A single phenylalanine stands out on a helical surface otherwise dominated by glutamines and other polar side chains. That surface belongs to our target, a DUF3813 domain-containing protein from Aneurinibacillus, and facing it is an 86-residue minibinder. Every structure and binding outcome here is an in silico prediction, not a measurement.

Target sequence: MRNQLVQDAQQSLNNAFQAVSQLEGTPNEKQVMNSARNAMEHARRAIEQVRSHGEEQTVDEMERQIEQLQARFESAQDDSAKHIN

Starting binder: SDDDKKRILRQRKAKLKQFRDYVNQNRSQISSKKYRILKEWIEFLLDWIENVLSSDDEDQMDQAIDNLQSSLSDLAKIMKDALKDN

Predicted complex (target, then binder):
């Protein structure tokens, strides 16, 4: 159902927000980094399911949000590399 | 019931808006990084609630209600920690 796909994507995005925010607080933890990477990957798959069912306006906003989280993830990785020095 | 779930969601939306105001009022007390984390997540949740309220779908309402309680708790902890670090 279209409502179920959007619901799954919103849930997956919320999980990604939580996981990336957790990574930003504990950037040196490999399990936290892997969890954030997996949460973002899951969210991307869920967004793609919504896109394949023609929900253009909803998908555009979801894609902006996942790109914001990707940038934050990459920044947290860079901070982790510097801190490990 | 449907009416009860909408009432809960509207209450959670109001609480989240109050939390957003609190974060903005204390913007100078927290780092730019922490402000961005809080702002982006808060705005996502507000949009999610509005979409669910517009959908009239009870399953979406249930899912949002469950997730909002946990997310609000996480946001409060992030803000509390952000104020301590400053």
């Amino acid at each position: 159902m279209r409502n179920q796909l959007v619901q799954d994507a919103q849930q997956s995005l919320n999980n990604a927000f939580q996981a990336v925010s957790q990574l930003e607080g504990t950037p040196n933890e490999k399990q936290v980094m892997n969890s954030a990477r997996n949460a973002m990957e899951h969210a991307r798959r869920a967004i793609e399911q919504v896109r394949s069912h023609g929900e253009e306006q909803t998908v555009d906003e979801m894609e902006r949000q996942i790109e914001q989280l990707q940038a934050r993830f990459e920044s947290a990785q860079d901070d982790s590399a510097k801190h490990i020095n | 019931s449907d009416d009860d779930k909408k009432r809960i969601l509207r209450q959670r939306k109001a609480k989240l808006k109050q939390f957003r105001d609190y974060v903005n009022q204390n913007r100078s007390q927290i780092s730019s990084k922490k402000y961005r984390i809080l702002k982006e997540w808060i705005e996502f949740l507000l949009d999610w609630i509005e979409n669910v309220l517009s959908s009239d779908d009870e399953d979406q309402m249930d899912q949002a209600i469950d997730n909002l309680q946990s997310s609000l708790s996480d946001l409060a902890k992030i803000m509390k920690d952000a104020l301590k670090d400053n």

The phenylalanine is the target's Phe17. At the start, the binder's second helix lays Trp41, Phe44 and Trp48 along the target from Gln10 to Ser21, while its third helix adds hydrogen bonds. All mutations are in the binder, and each mutant is built from, and compared with, the best design so far.

## Mutant 1: positions 36, 44, 67 and 78

Combining p.Arg36Ser, p.Phe44Tyr, p.Asn67Lys and p.Ile78Leu scores far below the starting design. The binder's Phe44 originally rests against the target's Gln10, Leu13, Asn14 and Phe17, where an added hydroxyl may be hard to accommodate. The mutant has no reliable docked structure, however, so the cause stays open.

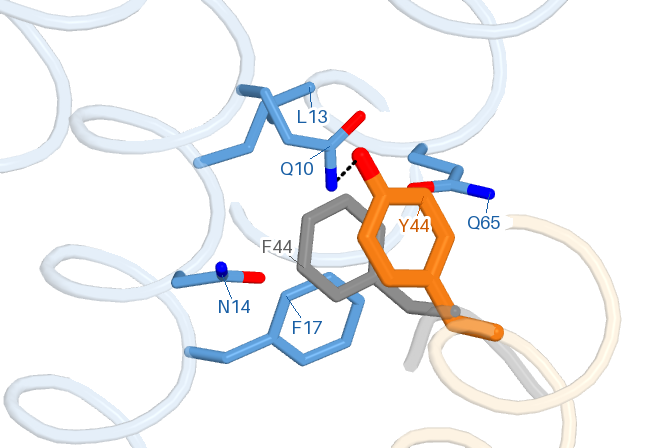
Close-up of p.Phe44Tyr with the target's Gln10, Leu13, Asn14, Phe17 and Gln65, showing the old side chain in gray, the new one in orange and target residues in blue. Each close-up shows one of several predicted models, with close polar atoms joined by dashes; the text follows the consensus of the predictions, so the two can differ.

## Mutant 2: positions 36, 41, 48 and 60

With p.Arg36Ser, p.Trp41Gln, p.Trp48Ser and p.Gln60Tyr, the binder is predicted to bind far more weakly. It cannot be placed with confidence. Losing both tryptophans, which cover the target around Gln10, Asn14 and Phe17, plausibly outweighs any relief from removing the binder's Arg36 near the like-charged target Arg72.

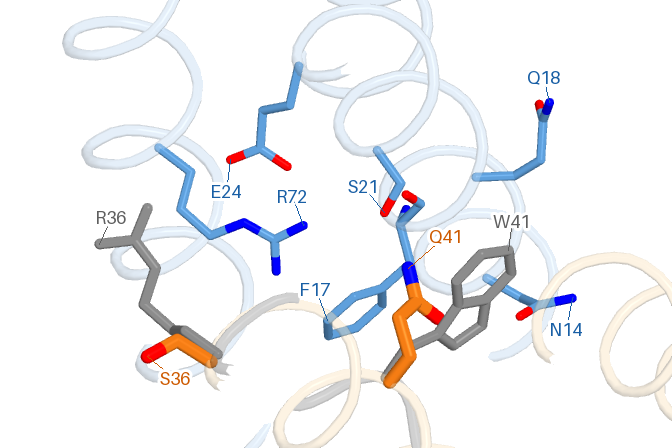
The p.Trp41Gln and p.Arg36Ser side chains, laid onto the earlier design's pose, near the target's Asn14, Phe17, Gln18 and Arg72.

## Mutant 3: position 74

The predicted effect of p.Asp74Phe is positive. On the binder's third helix, aspartate only grazes the target's Gln18, whereas phenylalanine lies against Gln18, Ser21 and Gln22. Even polar side chains offer carbon atoms for a ring to cover, and that seems to outweigh losses elsewhere, including the salt bridge from binder Lys33 to target Asp79. This becomes the best design so far.

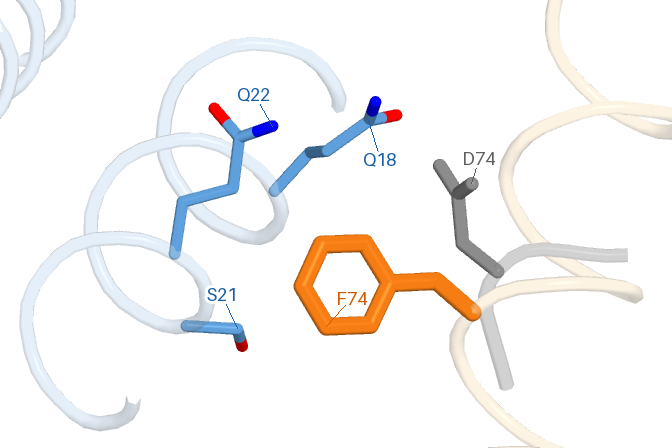
The p.Asp74Phe mutation beside the target's Gln18, Ser21 and Gln22.

## Mutant 4: positions 24 and 41

Together, p.Asn24Asp and p.Trp41Tyr leave predicted binding about level. Binder position 24 makes no lasting contact either way. Tyr41 keeps tryptophan's hold on the target's Asn14 and Phe17 and adds a hydrogen bond to Gln18, but binder Trp48 loses its bond to target Gln7. Gains and losses may cancel, and neither mutation is kept.

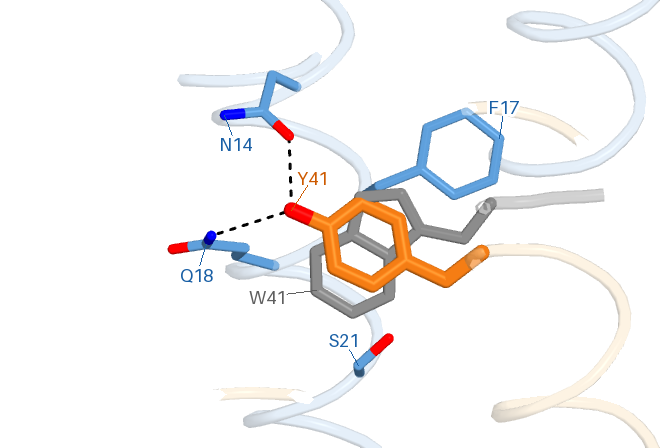
The p.Trp41Tyr mutation with the target's Asn14, Phe17, Gln18 and Ser21.

## Mutant 5: positions 37 and 57

A mutant carrying p.Ile37Tyr and p.Asp57Gln underperforms badly in silico. The binder's Ile37 sits against the target's Arg72, while Asp57 lies in a loop without a stable partner. Crowding by the larger tyrosine is a reasonable guess, though there is no dependable pose to check.

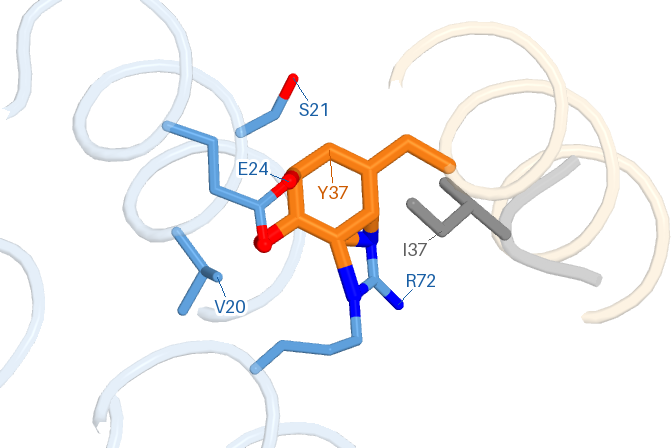
The p.Ile37Tyr mutation near the target's Val20, Ser21, Glu24 and Arg72.

## Mutant 6: positions 37, 40, 41 and 60

The set p.Ile37Ala, p.Glu40Gln, p.Trp41Tyr and p.Gln60Leu is predicted to bind more tightly. Ala37 largely withdraws from the target's Arg72, and Gln40 now hydrogen-bonds to that arginine while staying against Gln68. Tyr41 again bonds to both Asn14 and Gln18 of the target. Leu60 spreads across the target's Asn3, Gln4 and Gln7, where glutamine touched only Gln7.

All four are carried forward. The tyrosine brought no net gain in mutant 4, which hints that its companions matter, but none is tested alone.

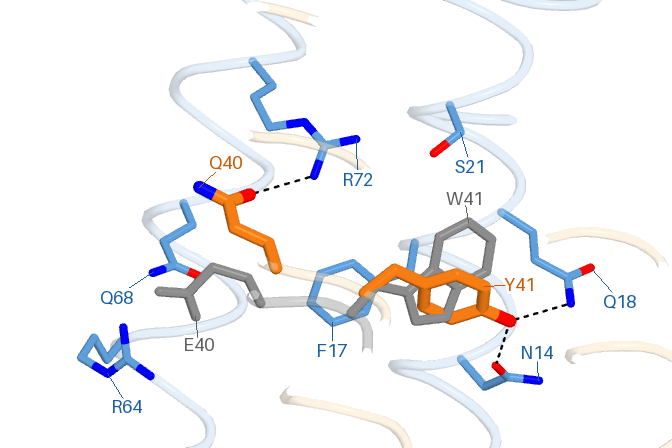
The p.Trp41Tyr and p.Glu40Gln mutations with the target's Asn14, Phe17, Gln18, Gln68 and Arg72.

## Mutant 7: position 71

On its own, p.Ser71Arg has a strongly negative predicted effect. The binder's small serine hydrogen-bonds to the target's Asn14 and Gln18. Arginine reaches Gln11 instead and merely leans on Asn14, while binder Tyr41 loses its hold on Gln18. The long side chain appears to disrupt a closely fitted polar network.

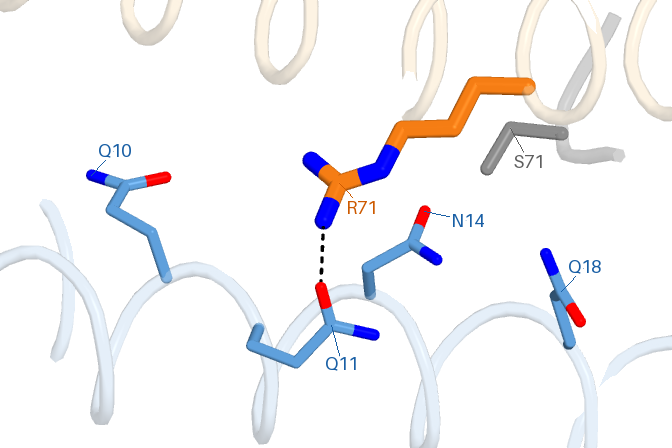
The p.Ser71Arg mutation among the target's Gln10, Gln11, Asn14 and Gln18.

## Mutant 8: positions 40 and 44

Pairing p.Gln40Phe with p.Phe44Asn scores far below the best design so far. No trustworthy complex emerges. Phenylalanine cannot make Gln40's hydrogen bond to the target's Arg72, and asparagine offers little nonpolar surface to the target's Leu13 and Phe17, so either could be responsible.

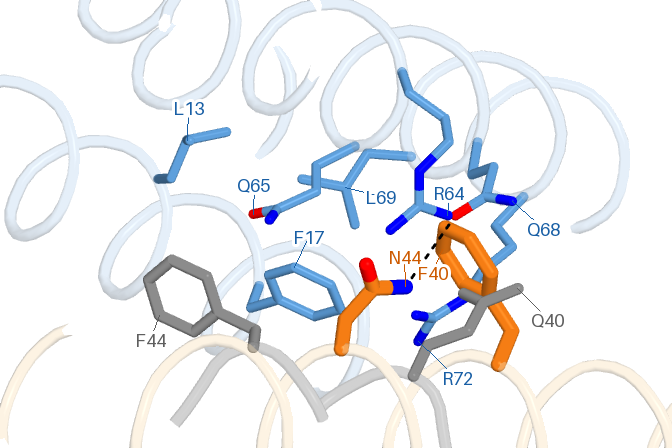
The p.Phe44Asn and p.Gln40Phe mutations near the target's Leu13, Phe17, Gln65, Gln68 and Arg72.

## Mutant 9: positions 47 and 67

The mutant with p.Asp47Trp and p.Asn67Gln outperforms the best design so far in silico. Where the binder's Asp47 just brushes the target's Gln10, tryptophan spans Gln10, Thr58, Glu61, Met62 and Gln65, bridging two target helices. The slightly longer Gln67 adds a hydrogen bond to the target's Gln11. Trp47 makes the more visible change, but the two share the credit and both stay.

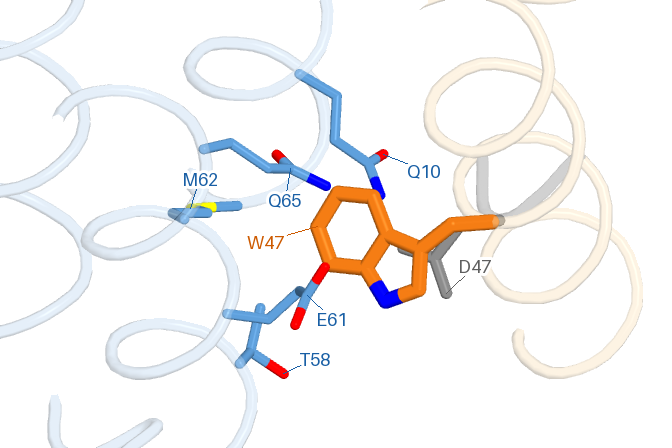
The p.Asp47Trp mutation with the target's Gln10, Thr58, Glu61, Met62 and Gln65.

## Mutant 10: positions 33, 44, 45 and 60

Introducing p.Lys33Tyr, p.Phe44His, p.Leu45Glu and p.Leu60Ala gives a binder predicted to bind more weakly. Tyr33 trades a salt bridge with the target's Asp79 for hydrogen bonds to Glu24 and the Arg72 backbone. His44 bonds to the target's Asn14 and Gln65, but binder Tyr41 loses its hydrogen bonds. Ala60 gives up the target's Asn3 and Gln4, and Glu45 stays on the margin. The new polar contacts apparently fail to repay these losses.

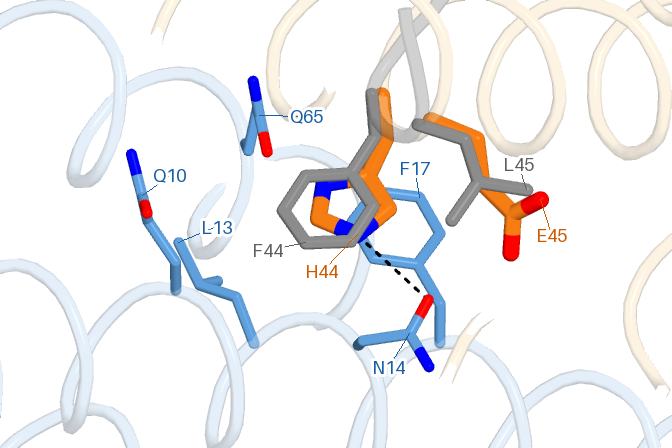
The p.Phe44His and p.Leu45Glu mutations with the target's Gln10, Leu13, Asn14, Phe17 and Gln65.

## Mutant 11: positions 37 and 44

For p.Ala37Phe with p.Phe44Ile, the predicted effect is sharply negative. The binding geometry becomes uncertain. Branched isoleucine may not reproduce the flat ring's fit against the target's Leu13 and Phe17, and, as in mutant 5, an aromatic at binder position 37 may be too bulky.

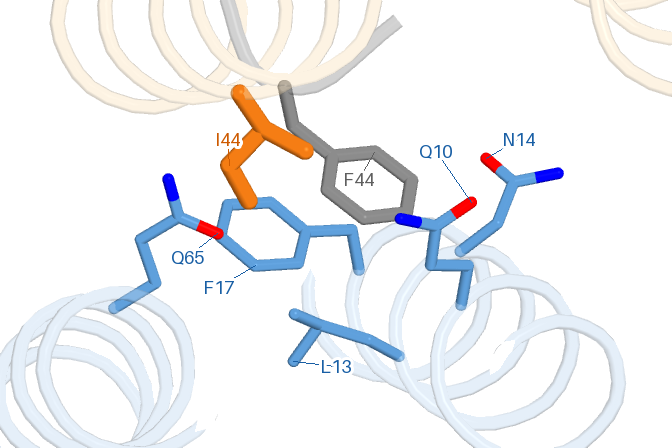
The p.Phe44Ile mutation facing the target's Gln10, Leu13, Asn14, Phe17 and Gln65.

## Mutant 12: position 52

With p.Val52Arg alone, the binder is predicted to bind more tightly. Valine, on the second helix, hardly reaches the target, while arginine is long enough to hydrogen-bond to its Gln7. The binder's Asn51 and Gln67 also gain bonds, to the target's Gln10 and Gln7 respectively. A flexible donor seems well suited to this amide-rich edge, and Arg52 is kept.

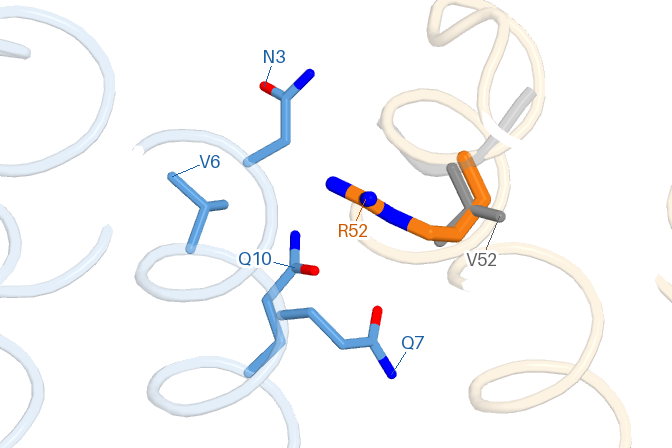
The p.Val52Arg mutation near the target's Asn3, Val6, Gln7 and Gln10.

## Mutant 13: position 44

Taken alone, p.Phe44His scores below the best design so far. As in mutant 10, histidine bonds to the target's Asn14 and Gln65 but lets go of Gln10, and binder Tyr41 loses its bonds to Asn14 and Gln18. This isolates a cost at position 44: the smaller, more polar ring probably covers the patch less well and competes with Tyr41 for Asn14.

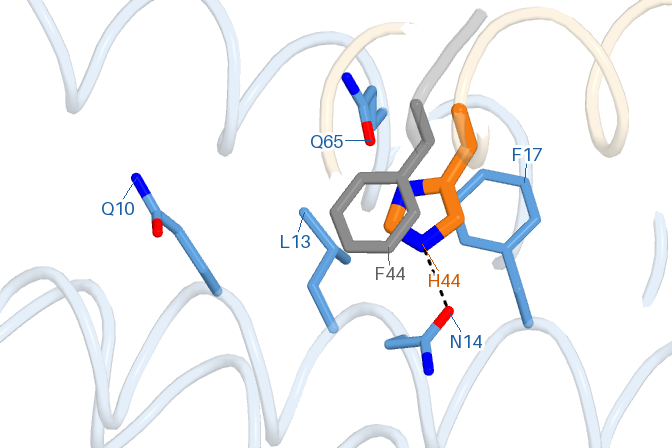
The p.Phe44His mutation with the target's Gln10, Leu13, Asn14, Phe17 and Gln65.

## Mutant 14: positions 48, 52, 63 and 71

The combination of p.Trp48Arg, p.Arg52Ala, p.Gln63Lys and p.Ser71Asn underperforms in silico. Trp48 covers the target's Gln7, Gln10, Gln11 and Asn14, while arginine keeps only Gln10. The changes at binder positions 52, 63 and 71 remove hydrogen bonds to the target's Gln7, Gln4 and Asn14 respectively. Every mutation gives something up, so the loss may well be shared.

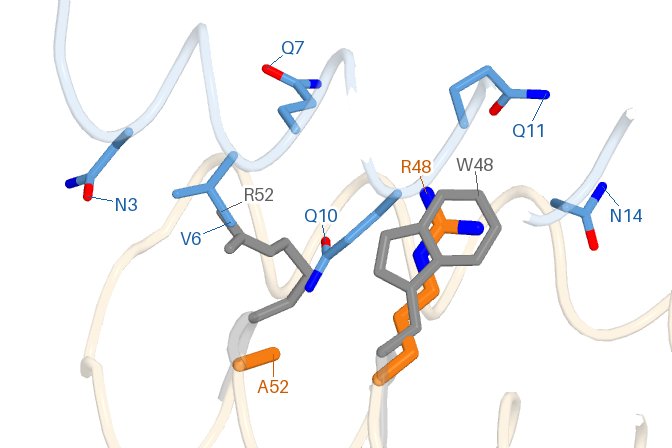
The p.Trp48Arg and p.Arg52Ala mutations near the target's Gln7, Gln10, Gln11 and Asn14.

## Mutant 15: positions 37, 40, 41 and 74

Predicted binding is far weaker with p.Ala37Ser, p.Gln40Arg, p.Tyr41Met and p.Phe74Leu. Without a credible pose, only the chemistry offers clues. Arg40 would put a positive charge beside the target's Arg72, and the changes at binder positions 41 and 74 remove the rings flanking the target's Gln18.

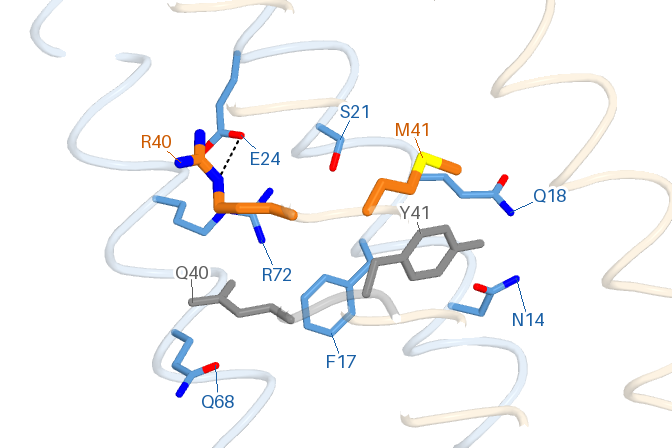
The p.Tyr41Met and p.Gln40Arg mutations near the target's Asn14, Phe17, Gln18, Gln68 and Arg72.

## Mutant 16: positions 44, 45, 63 and 74

Making p.Phe44Ala, p.Leu45Met, p.Gln63Ser and p.Phe74Asn together has a large negative predicted effect. The binder finds no convincing placement. It has lost the ring over the target's Leu13 and Phe17 and the ring over Ser21 and Gln22, which likely leaves too little surface to bury.

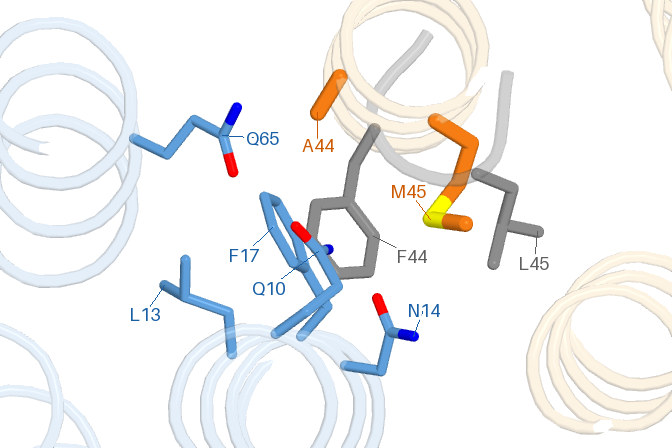
The p.Phe44Ala and p.Leu45Met mutations facing the target's Gln10, Leu13, Asn14, Phe17 and Gln65.

## Mutant 17: positions 44, 60, 63 and 71

A binder with p.Phe44Trp, p.Leu60Asn, p.Gln63Thr and p.Ser71His scores far below the best design so far. Trp44 bonds to the target's Asn14 but leaves Gln10, and binder Tyr41 again loses its hydrogen bonds. Asn60 and Thr63 all but abandon the target's N-terminal end, while His71 touches Asn14 without serine's bond. The larger ring may contribute, but it cannot be singled out.

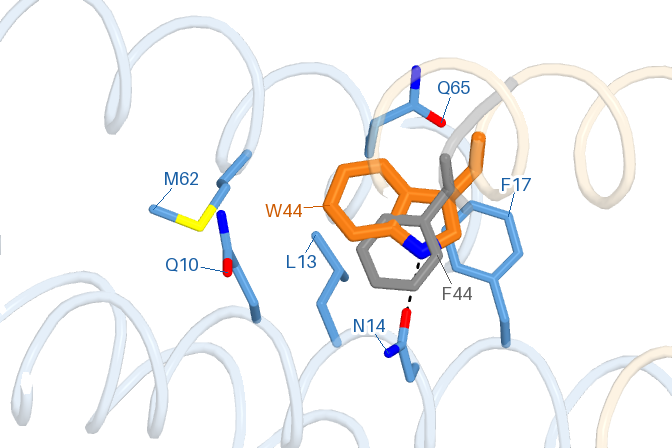
The p.Phe44Trp mutation with the target's Leu13, Asn14, Phe17, Met62 and Gln65.

## Mutant 18: position 45

The single mutation p.Leu45Arg is predicted to bind far more weakly. Arginine presses against the target's Asn14, which leucine only skims, yet binder Phe44 loses target Gln10 and binder Trp48 loses target Gln7. These shifts hardly explain so large a drop. Leu45 may help hold the binder's own helices together, a role poorly suited to a charged side chain.

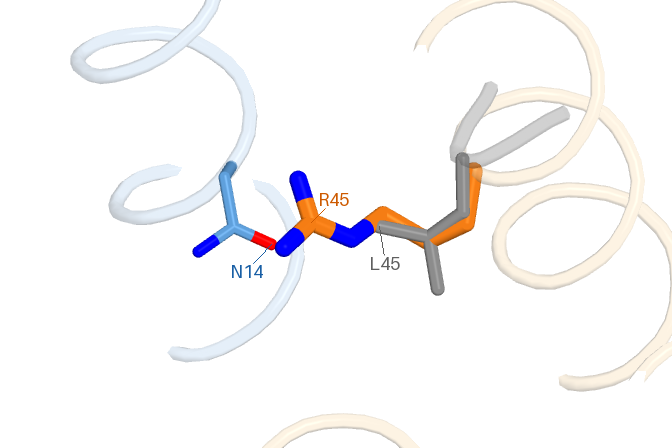
The p.Leu45Arg mutation beside the target's Asn14.

## What this target wants

The best design overall is mutant 12, which scores far above the start and has a confidently predicted interface. It carries p.Ile37Ala, p.Glu40Gln, p.Trp41Tyr, p.Asp47Trp, p.Val52Arg, p.Gln60Leu, p.Asn67Gln and p.Asp74Phe.

Final binder: SDDDKKRILRQRKAKLKQFRDYVNQNRSQISSKKYRALKQYIEFLLWWIENRLSSDDEDLMDQAIDQLQSSLSFLAKIMKDALKDN

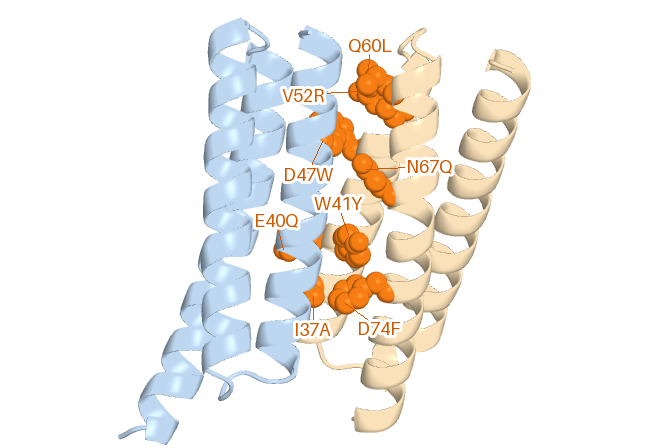
The whole final complex, with the target in pale blue, the binder in pale orange and side chains that differ from the start as orange spheres.

The predictions favor an aromatic core on the binder's second helix. Phe44 covers the target's Leu13 and Phe17, Trp48 lies along Gln7 to Asn14, and Trp47 reaches toward Met62. Position 41 suits a ring that can hydrogen-bond to the target's Asn14, whether tyrosine or tryptophan. On the third helix, Phe74 and Leu60 extend the covered surface at either end.

Around that core, the predictions favor hydrogen-bonding side chains of the right length: a small Ser71 for the target's Asn14, a long Arg52 for Gln7, and glutamines at binder positions 40, 63 and 67 for the target's Arg72, Gln4 and Gln11. Of the retained mutations, only Phe74 and Arg52 show their predicted benefit in isolation.

The predictions argue against arginine at binder positions 45 and 71, and against replacing Phe44, although only histidine is tested there alone. Aromatics at position 37 also look risky, on the weaker evidence of combined mutations. New contacts appear most useful where a side chain falls just short of the target, provided they leave the network around the target's Asn14 intact.